Student: The target is a DUF721 domain-containing protein from Acidobacteriaceae: MQNMRDILRGSLGRSLRELPDEDRLAAAWPVACGAALAGHGEVLHLDAERVLHVRVAGSEWMKQFLHMRSALANDLARIAAVRFNGIHFEEREVCGHGLARHPQNPRRSKR

The starting antibody Fv, numbered sequentially along each chain, is: VH: QVQLQQSGAELMKPGASVKISCKATGYTFTDYAMAWVKQRPGHGLEWIGEILAPYDYTNYNEKFKGKATFTADTSSNTAYMQLSSLTSEDSAVYYCARHSWPPNIIDYWGQGTTLTVSS VL: DIQMTQTTSSLSASLGDRVTISCRASQDTRLGLNWYQQKPDGTVKLLIYYASKLQSGVPSRFSGSGSGTDYSLTISNLEQEDIATYFCQQPGISPLTFGGGTKLEIK

A model of the two together, with the target as the first chain:
């Protein structure tokens, strides 16, 4: 944990400052979650309301991520140095090409 | 149009249990958590907790663990809160309210259910 | 738990006035702050979310501002239907907590 934060600050600090907020949050995701959880969630995008959308691999992981949502949001904001309005977890598959007709009010079937 | 219709007022004796219902219409019930909020005269609003039915996810304010129990029936789009071992301190108005897509925002509220606990 | 403090519990103002209601959090909640209106009949609705975003259907005379620990709700051009109690609420740290409320009366 501490080594990963040092690596992000030291090695990636300059390049992170030039990245869009969404990419900085995505880079922070594994550090905020830790190794055990990071692979069970995938950062999708940061929407116009500045809510970070994260796909979660299955209902059991959904429960755990929901329990941790507030702590993860605070850790992500600190690690990425990005202010945002929170995390929305969804249990859907990322569509391939051409995300579709579904607007920013996402539904589970959209996944 | 989002609407949350709560069950009617309750008059209960100490030591009893009560179950308050909240029927949701106008949105996909399983997509949103339902919050429960207590209001005593002069005490403002207290968040009791929330339920997200598809995941059997509940999160209780520690103050209300053992007092409140949340359930939901996705076939009738109805959330329930049971209050056990009632005392006069449980006399309050109780609201259900929907958590919206932006997290931790409570956007639509039920009309409230008045509970009176008296001996 | 995050304590939300509304130091003014009651406020009197005249129609057409501009009023400001303050709210302070015991620590930075990170996600801004929400404001709710409770009418005398008990009806509650969301006015402002994430400090300054106006909920759909809320008149533009309502606005919110602030960051960190200090927040305010402003009602410009006060109208009769604005008689209500106003609650702030922090959305960022479980358990979610509300301020004690500010009752607005027309003199």
């Amino acid at each position: 944990m501490q080594n990963m934060r040092d690596i992000l600050r030291g090695s990636l600090g300059r390049s992170l400052r030039e990245l869009p907020d969404e990419d900085r949050l995505a880079a922070a995701w594994p550090v905020a979650c830790g190794a055990a959880l990071a692979g069970h969630g995938e950062v999708l995008h940061l929407d116009a309301e500045r809510v970070l959308h994260v796909r979660v691999a299955g209902s059991e992981w959904m429960k755990q991520f929901l329990h941790m949502r507030s702590a993860l949001a605070n850790d992500l904001a600190r690690i990425a140095a990005v202010r945002f309005n929170g995390i929305h977890f969804e249990e859907r598959e990322v569509c391939g090409h051409g995300l579709a007709r579904h607007p920013q009010n996402p539904r589970r079937s959209k996944r | 149009q989002v609407q949350l219709q709560q069950s009617g007022a309750e008059l209960m004796k100490p030591g009893a249990s009560v179950k308050i219902s909240c029927k949701a219409t106008g949105y996909t019930f399983t997509d949103y958590a339902m919050a429960w909020v207590k209001q005593r005269p002069g005490h403002g609003l207290e968040w009791i907790g929330e339920i997200l039915a598809p995941y059997d996810y509940t999160n209780y304010n520690e103050k209300f663990k053992g007092k409140a129990t949340f359930t939901a029936d996705t076939s009738s789009n109805t959330a329930y809160m049971q209050l056990s071992s009632l005392t006069s301190e449980d006399s309050a108005v109780y609201y259900c309210a929907r958590h919206s897509w932006p997290p931790n925002i409570i956007d639509y509220w039920g009309q409230g259910t008045t509970l009176t606990v008296s001996s | 738990d995050i304590q939300m403090t509304q130091t003014t519990s009651s406020l009197s103002a005249s129609l057409g006035d501009r009023v400001t209601i303050s709210c302070r959090a015991s620590q930075d909640t990170r996600l801004g702050l929400n404001w709710y209106q409770q009418k005398p009949d008990g009806t509650v609705k969301l006015l402002i979310y994430y400090a300054s975003k106006l909920q759909s259907g809320v008149p533009s005379r309502f606005s919110g501002s602030g960051s960190g620990t200090d927040y305010s709700l402003t009602i410009s051009n006060l109208e009769q239907e604005d008689i209500a109690t106003y609650f702030c609420q922090q959305p960022g740290i479980s358990p979610l907590t509300f301020g004690g409320g500010t009752k607005l009366e027309i003199k």

Tutor: All structures and binding changes here are a model's predictions, not measurements.

Student: What does H:A33E/H:W101T/L:G92L do?

Tutor: It outperforms the start in silico and becomes the parent. In CDR-H1, H:Glu33 forms a salt bridge with target Arg69, where alanine had no steady contact. H:Thr101 rests against target His88 as tryptophan did, while L:Leu92 loses glycine's backbone hydrogen bond to target Ser70. The new charge pair plausibly helps, but three residues change and the pose shifts.

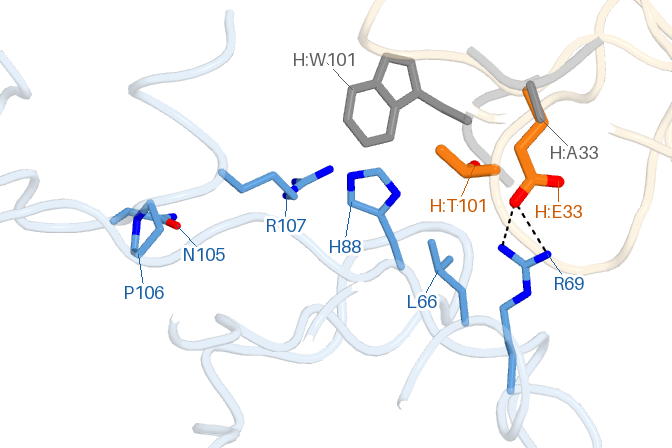
H:W101T and H:A33E near target Arg69 and His88, with old side chains gray, new ones orange and target residues blue. Each close-up shows one of several predicted models, with close polar atoms joined by dashes; the text goes by what most predictions agree on, which may be fewer bonds.

Student: And H:E33H/H:Y55F/L:Y49F/L:Y50H?

Tutor: That is computed to be strongly unfavorable, with no reliable pose. It removes the acid paired with target Arg69 and the tyrosine hydroxyls bonded to target Glu91 and Glu49, any of which could matter.

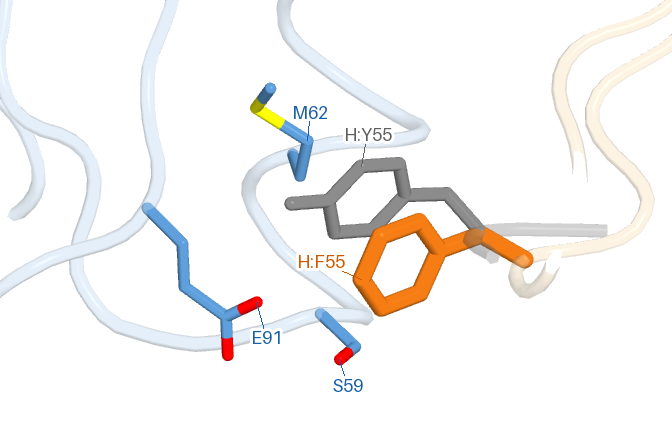
H:Y55F overlaid on the parent's pose, near target Ser59, Met62 and Glu91.

Student: How about H:E50D/H:L52W/L:L31E?

Tutor: It underperforms in silico and docks differently. Shortening H:Glu50 costs its salt bridge to target Arg69, and L:Glu31 loses leucine's packing against target Asn85. Bulky H:Trp52 meets target Val51, Arg69 and Gly86 instead of Leu66, apparently without compensating.

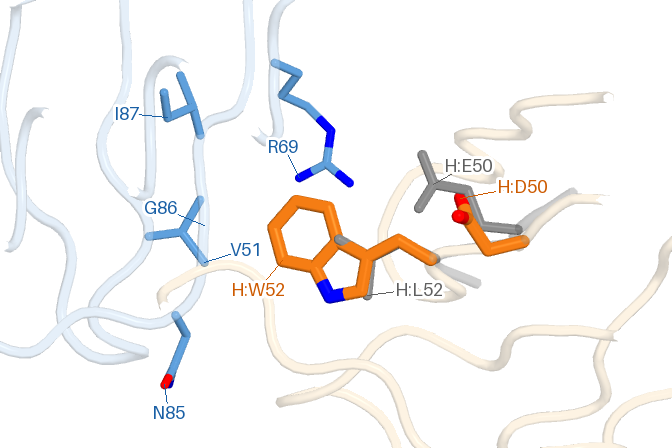
H:L52W and H:E50D near target Val51, Arg69 and Gly86, with the parent overlaid on the new pose.

Student: What comes of H:E33D/L:R30H?

Tutor: It underperforms badly in silico, and cannot be placed confidently. Aspartate keeps the charge but may be too short for target Arg69. The replacement of L:Arg30, which hydrogen-bonded to target Asn74, could also contribute.

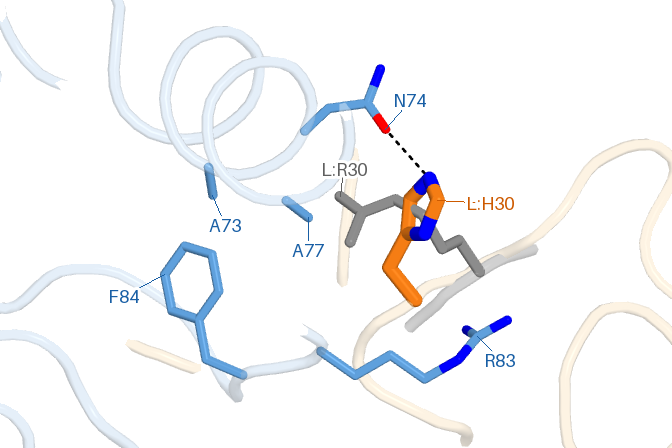
L:R30H near target Asn74, Ala77 and Arg83.

Student: And H:P102R/L:I93S?

Tutor: This step is computed to be favorable and gives the new parent. In CDR-H3, proline only grazed target Val51; the long, positive H:Arg102 packs there and forms a salt bridge with target Glu49. Neighboring H:Pro103 gains contact with target Ile87. L:Ser93 just brushes target Ser70, as isoleucine did, so the heavy-chain replacement seems the likelier cause.

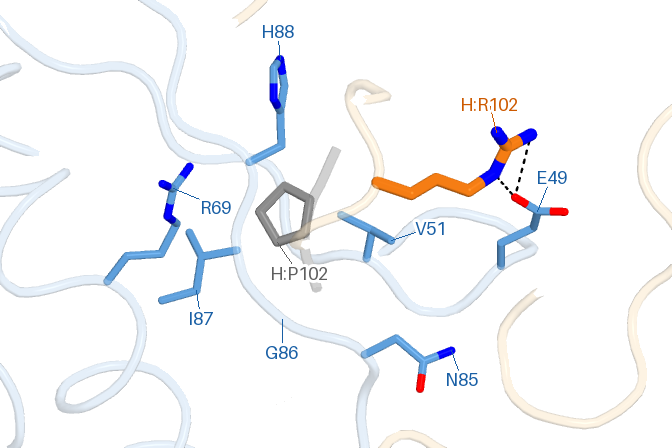
H:P102R near target Glu49, Val51 and Ile87.

Student: What about H:E33D/H:D56S/H:Y57K/H:R102I?

Tutor: It is computed to be very unfavorable, leaving no trustworthy pose. It shortens H:Glu33 again, removes the arginine paired with target Glu49, and puts a charge where H:Tyr57 lay against target Leu66 and His67. Those effects cannot be separated.

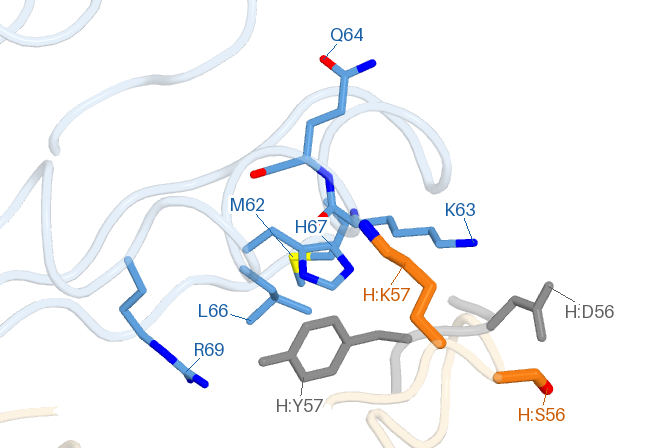
H:Y57K and H:D56S overlaid on the parent's pose, near target Lys63, Leu66 and His67.

Student: How does H:P54K/H:H99G/L:R30S/L:L96R fare?

Tutor: It outperforms the parent in silico, and all four replacements carry forward. L:Ser30 trades arginine's hydrogen bond to target Asn74 for glancing contacts, H:Lys54 and H:Gly99 make no steady contact, and L:Arg96 sits near target Arg69, a like charge. None of that explains the gain, which may be indirect. H:Tyr55 now reaches target Leu66, H:Asn104 bonds to target Asn85's backbone, and L:Leu92's backbone bonds to target Ser70, though other contacts, including H:Thr101's with target His88, disappear.

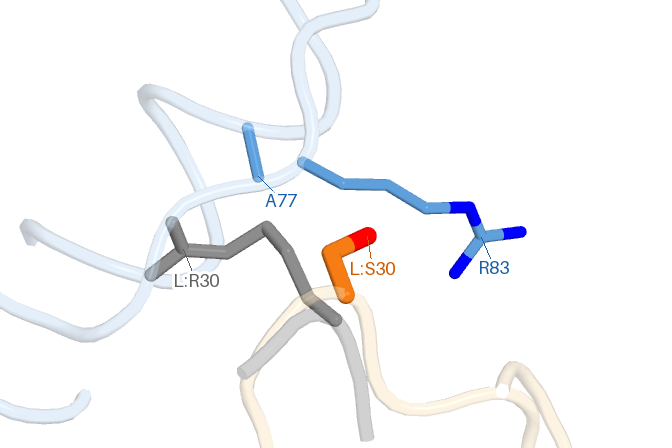
L:R30S near target Ala77 and Arg83, with the parent overlaid on the new pose.

Student: And H:L52I/H:Y55K/H:D56N, all in CDR-H2?

Tutor: In silico it underperforms severely, with no dependable pose. H:Tyr55 covered target Ser59, Met62 and Leu66, and H:Asp56 paired with target Lys63. Lysine probably suits that largely nonpolar patch poorly, and neutral asparagine cannot form a salt bridge.

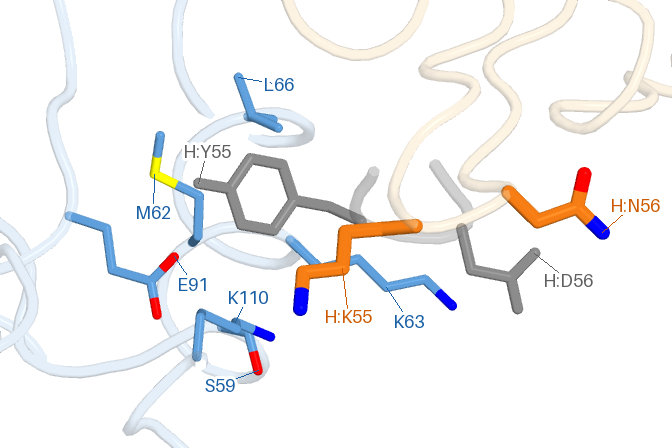
H:Y55K and H:D56N overlaid on the parent's pose, near target Met62, Lys63 and Leu66.

Student: What does L:L31G/L:G32K/L:S93N do?

Tutor: It is computed to be about neutral, so the parent stays. In CDR-L1, L:Gly31 gives up packing against target Asn85, while L:Lys32 takes it over and bonds to target Phe84's backbone. Loss and gain may cancel.

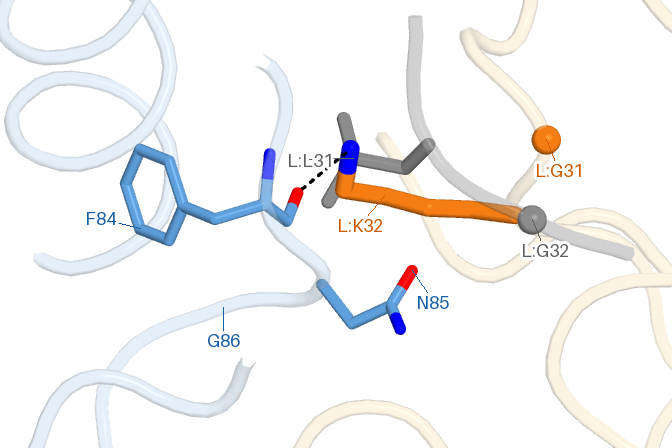
L:L31G and L:G32K near target Phe84 and Asn85, with the parent overlaid on the new pose.

Student: And H:Y55D/H:Y57R?

Tutor: That pair is computed to be highly unfavorable, and its placement is uncertain. Two rings that lay along the target's helical surface at Met62, Leu66 and His67 become charged side chains, suggesting that this surface prefers aromatic packing.

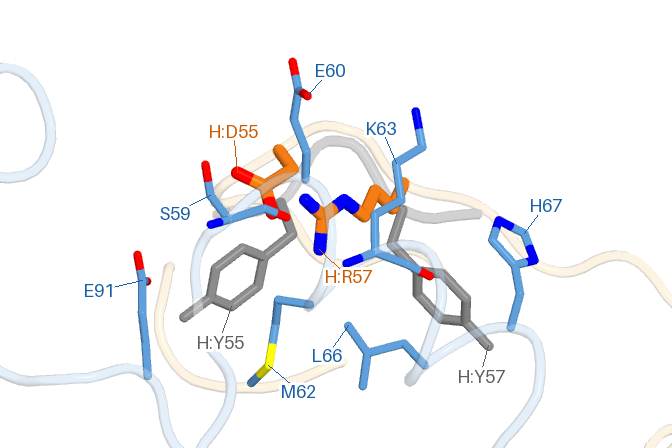
H:Y55D and H:Y57R overlaid on the parent's pose, near target Met62, Leu66 and His67.

Student: How about L:Y49A/L:Y50F/L:R96L?

Tutor: It underperforms by a wide margin in silico. Framework residue L:Ala49 loses tyrosine's hydrogen bond to target Glu49, and L:Phe50 keeps target Asn85 but lets go of Val51. Removing the like charge at L:Arg96 brings no rescue. H:Tyr55's contact with target Leu66 and H:Asn104's bond to target Asn85 also vanish, so the damage may be distributed.

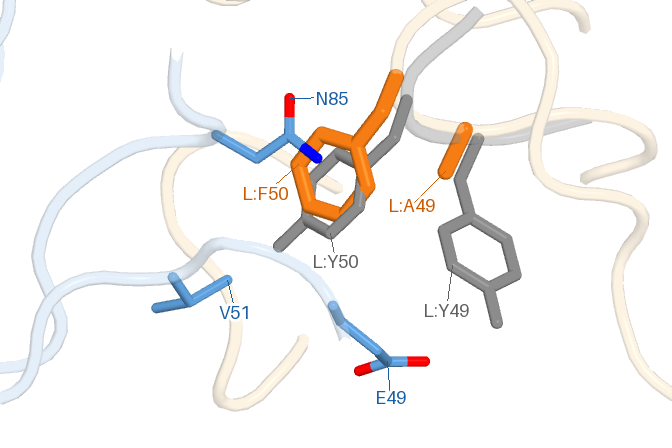
L:Y50F and L:Y49A near target Glu49, Val51 and Asn85.

Student: What happens with L:G32K/L:Y50N?

Tutor: It is computed to be strongly unfavorable. L:Lys32 makes the same contacts as in the earlier neutral step, so suspicion falls on L:Asn50 in CDR-L2. This smaller residue no longer reaches target Val51, and H:Pro103 comes away from target Val51, Gly86 and Ile87. The tyrosine may help seat CDR-H3.

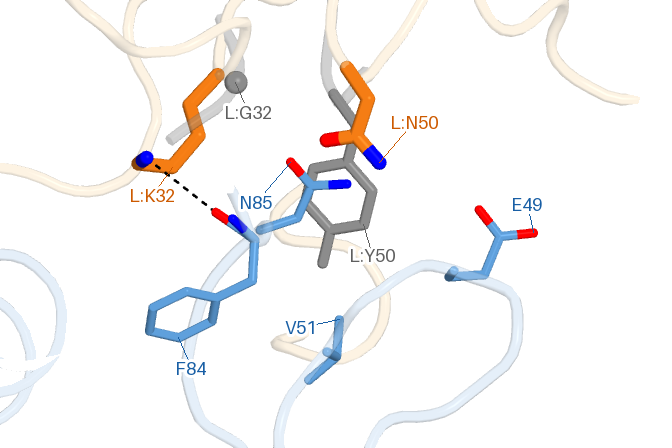
L:Y50N and L:G32K near target Val51, Phe84 and Asn85.

Student: And H:R102L/L:L92N?

Tutor: It roughly ties in silico and is not kept. H:Leu102 loses the salt bridge to target Glu49, and L:Tyr49's bond there goes too. In CDR-L3, L:Asn92 hydrogen-bonds to target Asn74, where leucine packed. Either that compensates or the lost contacts matter little.

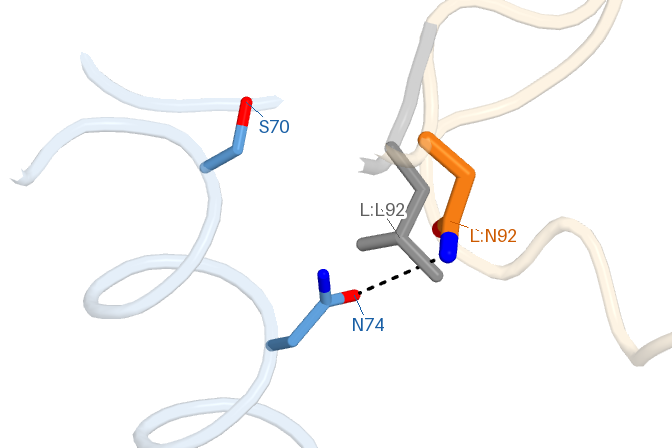
L:L92N near target Ser70 and Asn74.

Student: What about H:E33Q/H:Y55F/L:P91N/L:R96D?

Tutor: This step is computed to be unfavorable. The pose shifts, and target Arg69 loses both salt bridges, since H:Gln33 is neutral and H:Glu50 disengages. L:Asp96 supplies no substitute. H:Phe55 still lies against target Met62 and Leu66 but cannot hydrogen-bond to target Glu91. These polar losses are plausible causes.

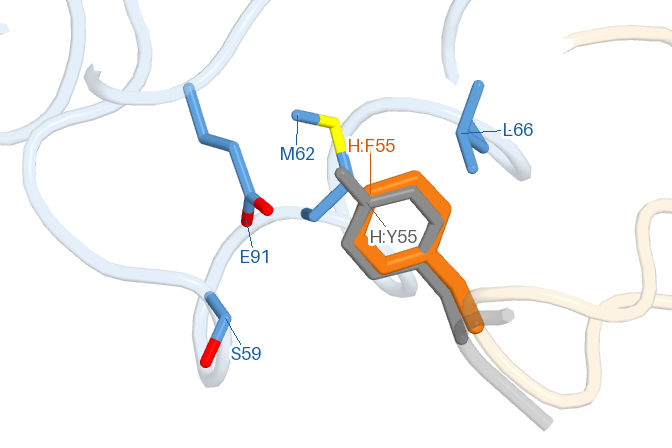
H:Y55F near target Met62, Leu66 and Glu91.

Student: And H:Y55R/H:N104K/L:L92R?

Tutor: It underperforms heavily in silico, without a credible pose. Three contacting residues become long and positive, which may both disrupt their fit and repel a target surface already bearing Lys63 and Arg69.

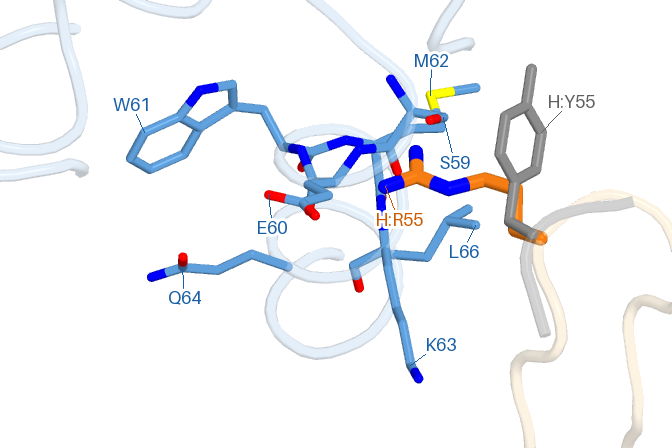
H:Y55R overlaid on the parent's pose, near target Met62, Lys63 and Leu66.

Student: How does H:Y57G/L:S30H/L:P91K/L:R96V do?

Tutor: It is computed to be very unfavorable. H:Gly57 has no ring to cover target Leu66 and His67, and light-chain contacts with target Glu49, Asn74 and Asn85 are lost. L:His30 gains packing against target Arg83, evidently too little to offset this.

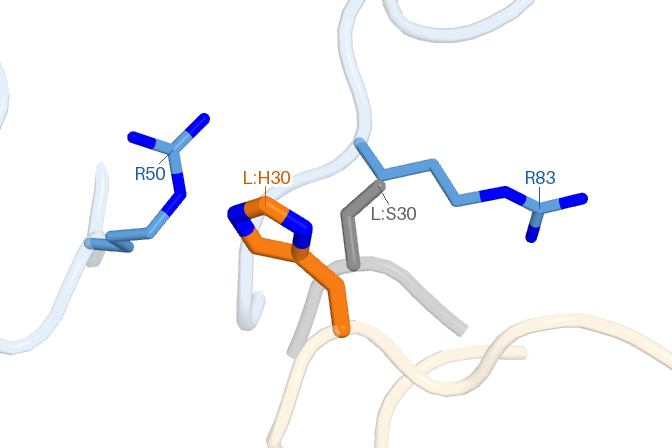
L:S30H near target Arg50 and Arg83, with the parent overlaid on the new pose.

Student: And L:T29Q/L:Y49E?

Tutor: It underperforms in silico. L:Gln29 loses a faint contact with target Arg83. L:Glu49 loses tyrosine's hydrogen bond to target Glu49 and may repel it, although L:Lys53 now pairs with that target acid. H:Asn104's bond to target Asn85 also disappears.

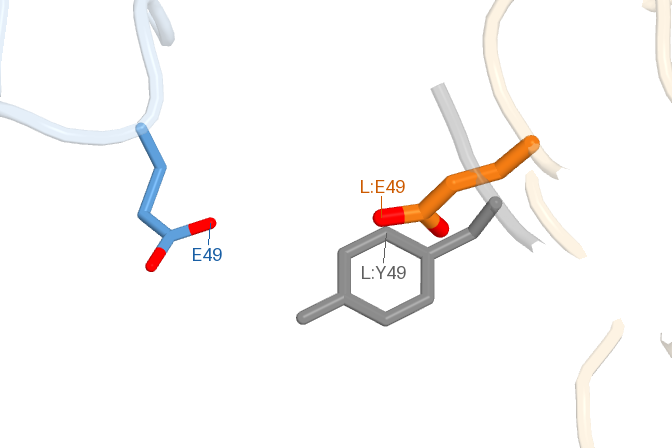
L:Y49E near target Glu49.

Student: Which design comes out best?

Tutor: The one from step seven, which far outperforms the start in silico and has a confidently predicted interface. It combines H:A33E/H:W101T/L:G92L, H:P102R/L:I93S and H:P54K/H:H99G/L:R30S/L:L96R: VH: QVQLQQSGAELMKPGASVKISCKATGYTFTDYEMAWVKQRPGHGLEWIGEILAKYDYTNYNEKFKGKATFTADTSSNTAYMQLSSLTSEDSAVYYCARGSTRPNIIDYWGQGTTLTVSS VL: DIQMTQTTSSLSASLGDRVTISCRASQDTSLGLNWYQQKPDGTVKLLIYYASKLQSGVPSRFSGSGSGTDYSLTISNLEQEDIATYFCQQPLSSPRTFGGGTKLEIK

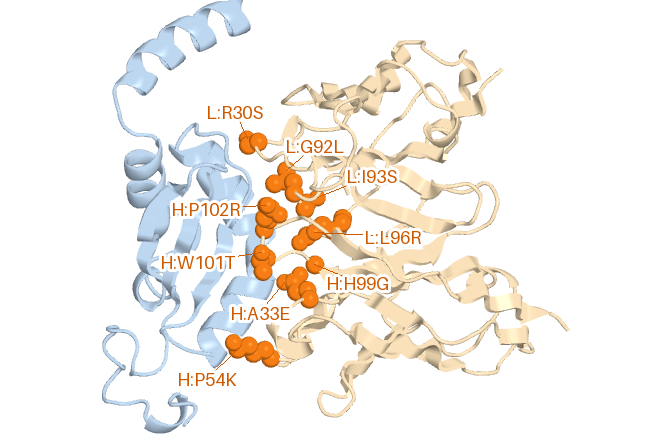
The final complex, with the target pale blue, the binder pale orange and side chains that differ from the start as orange spheres.

Student: So what does this target want from a binder?

Tutor: No replacement is tested alone, so these are inferences. The predictions favor H:Glu33 and H:Glu50, acids long enough to reach target Arg69. They favor aromatic H:Tyr55 and H:Tyr57 over target Met62, Leu66 and His67, with a hydroxyl for target Glu91 and H:Asp56 beside target Lys63. Around target Val51 and Asn85, they favor packing from H:Pro103 and L:Tyr50 and a hydrogen bond from H:Asn104.

H:Arg102 and L:Leu92 look more negotiable, as does which CDR-L1 residue covers target Asn85. Every variant replacing L:Tyr49 or L:Arg96 underperforms in silico, though the arginine's own contacts do not explain why. Above all, the predictions argue against shortening or neutralizing the two glutamates, and against trading the interface tyrosines for small or charged residues.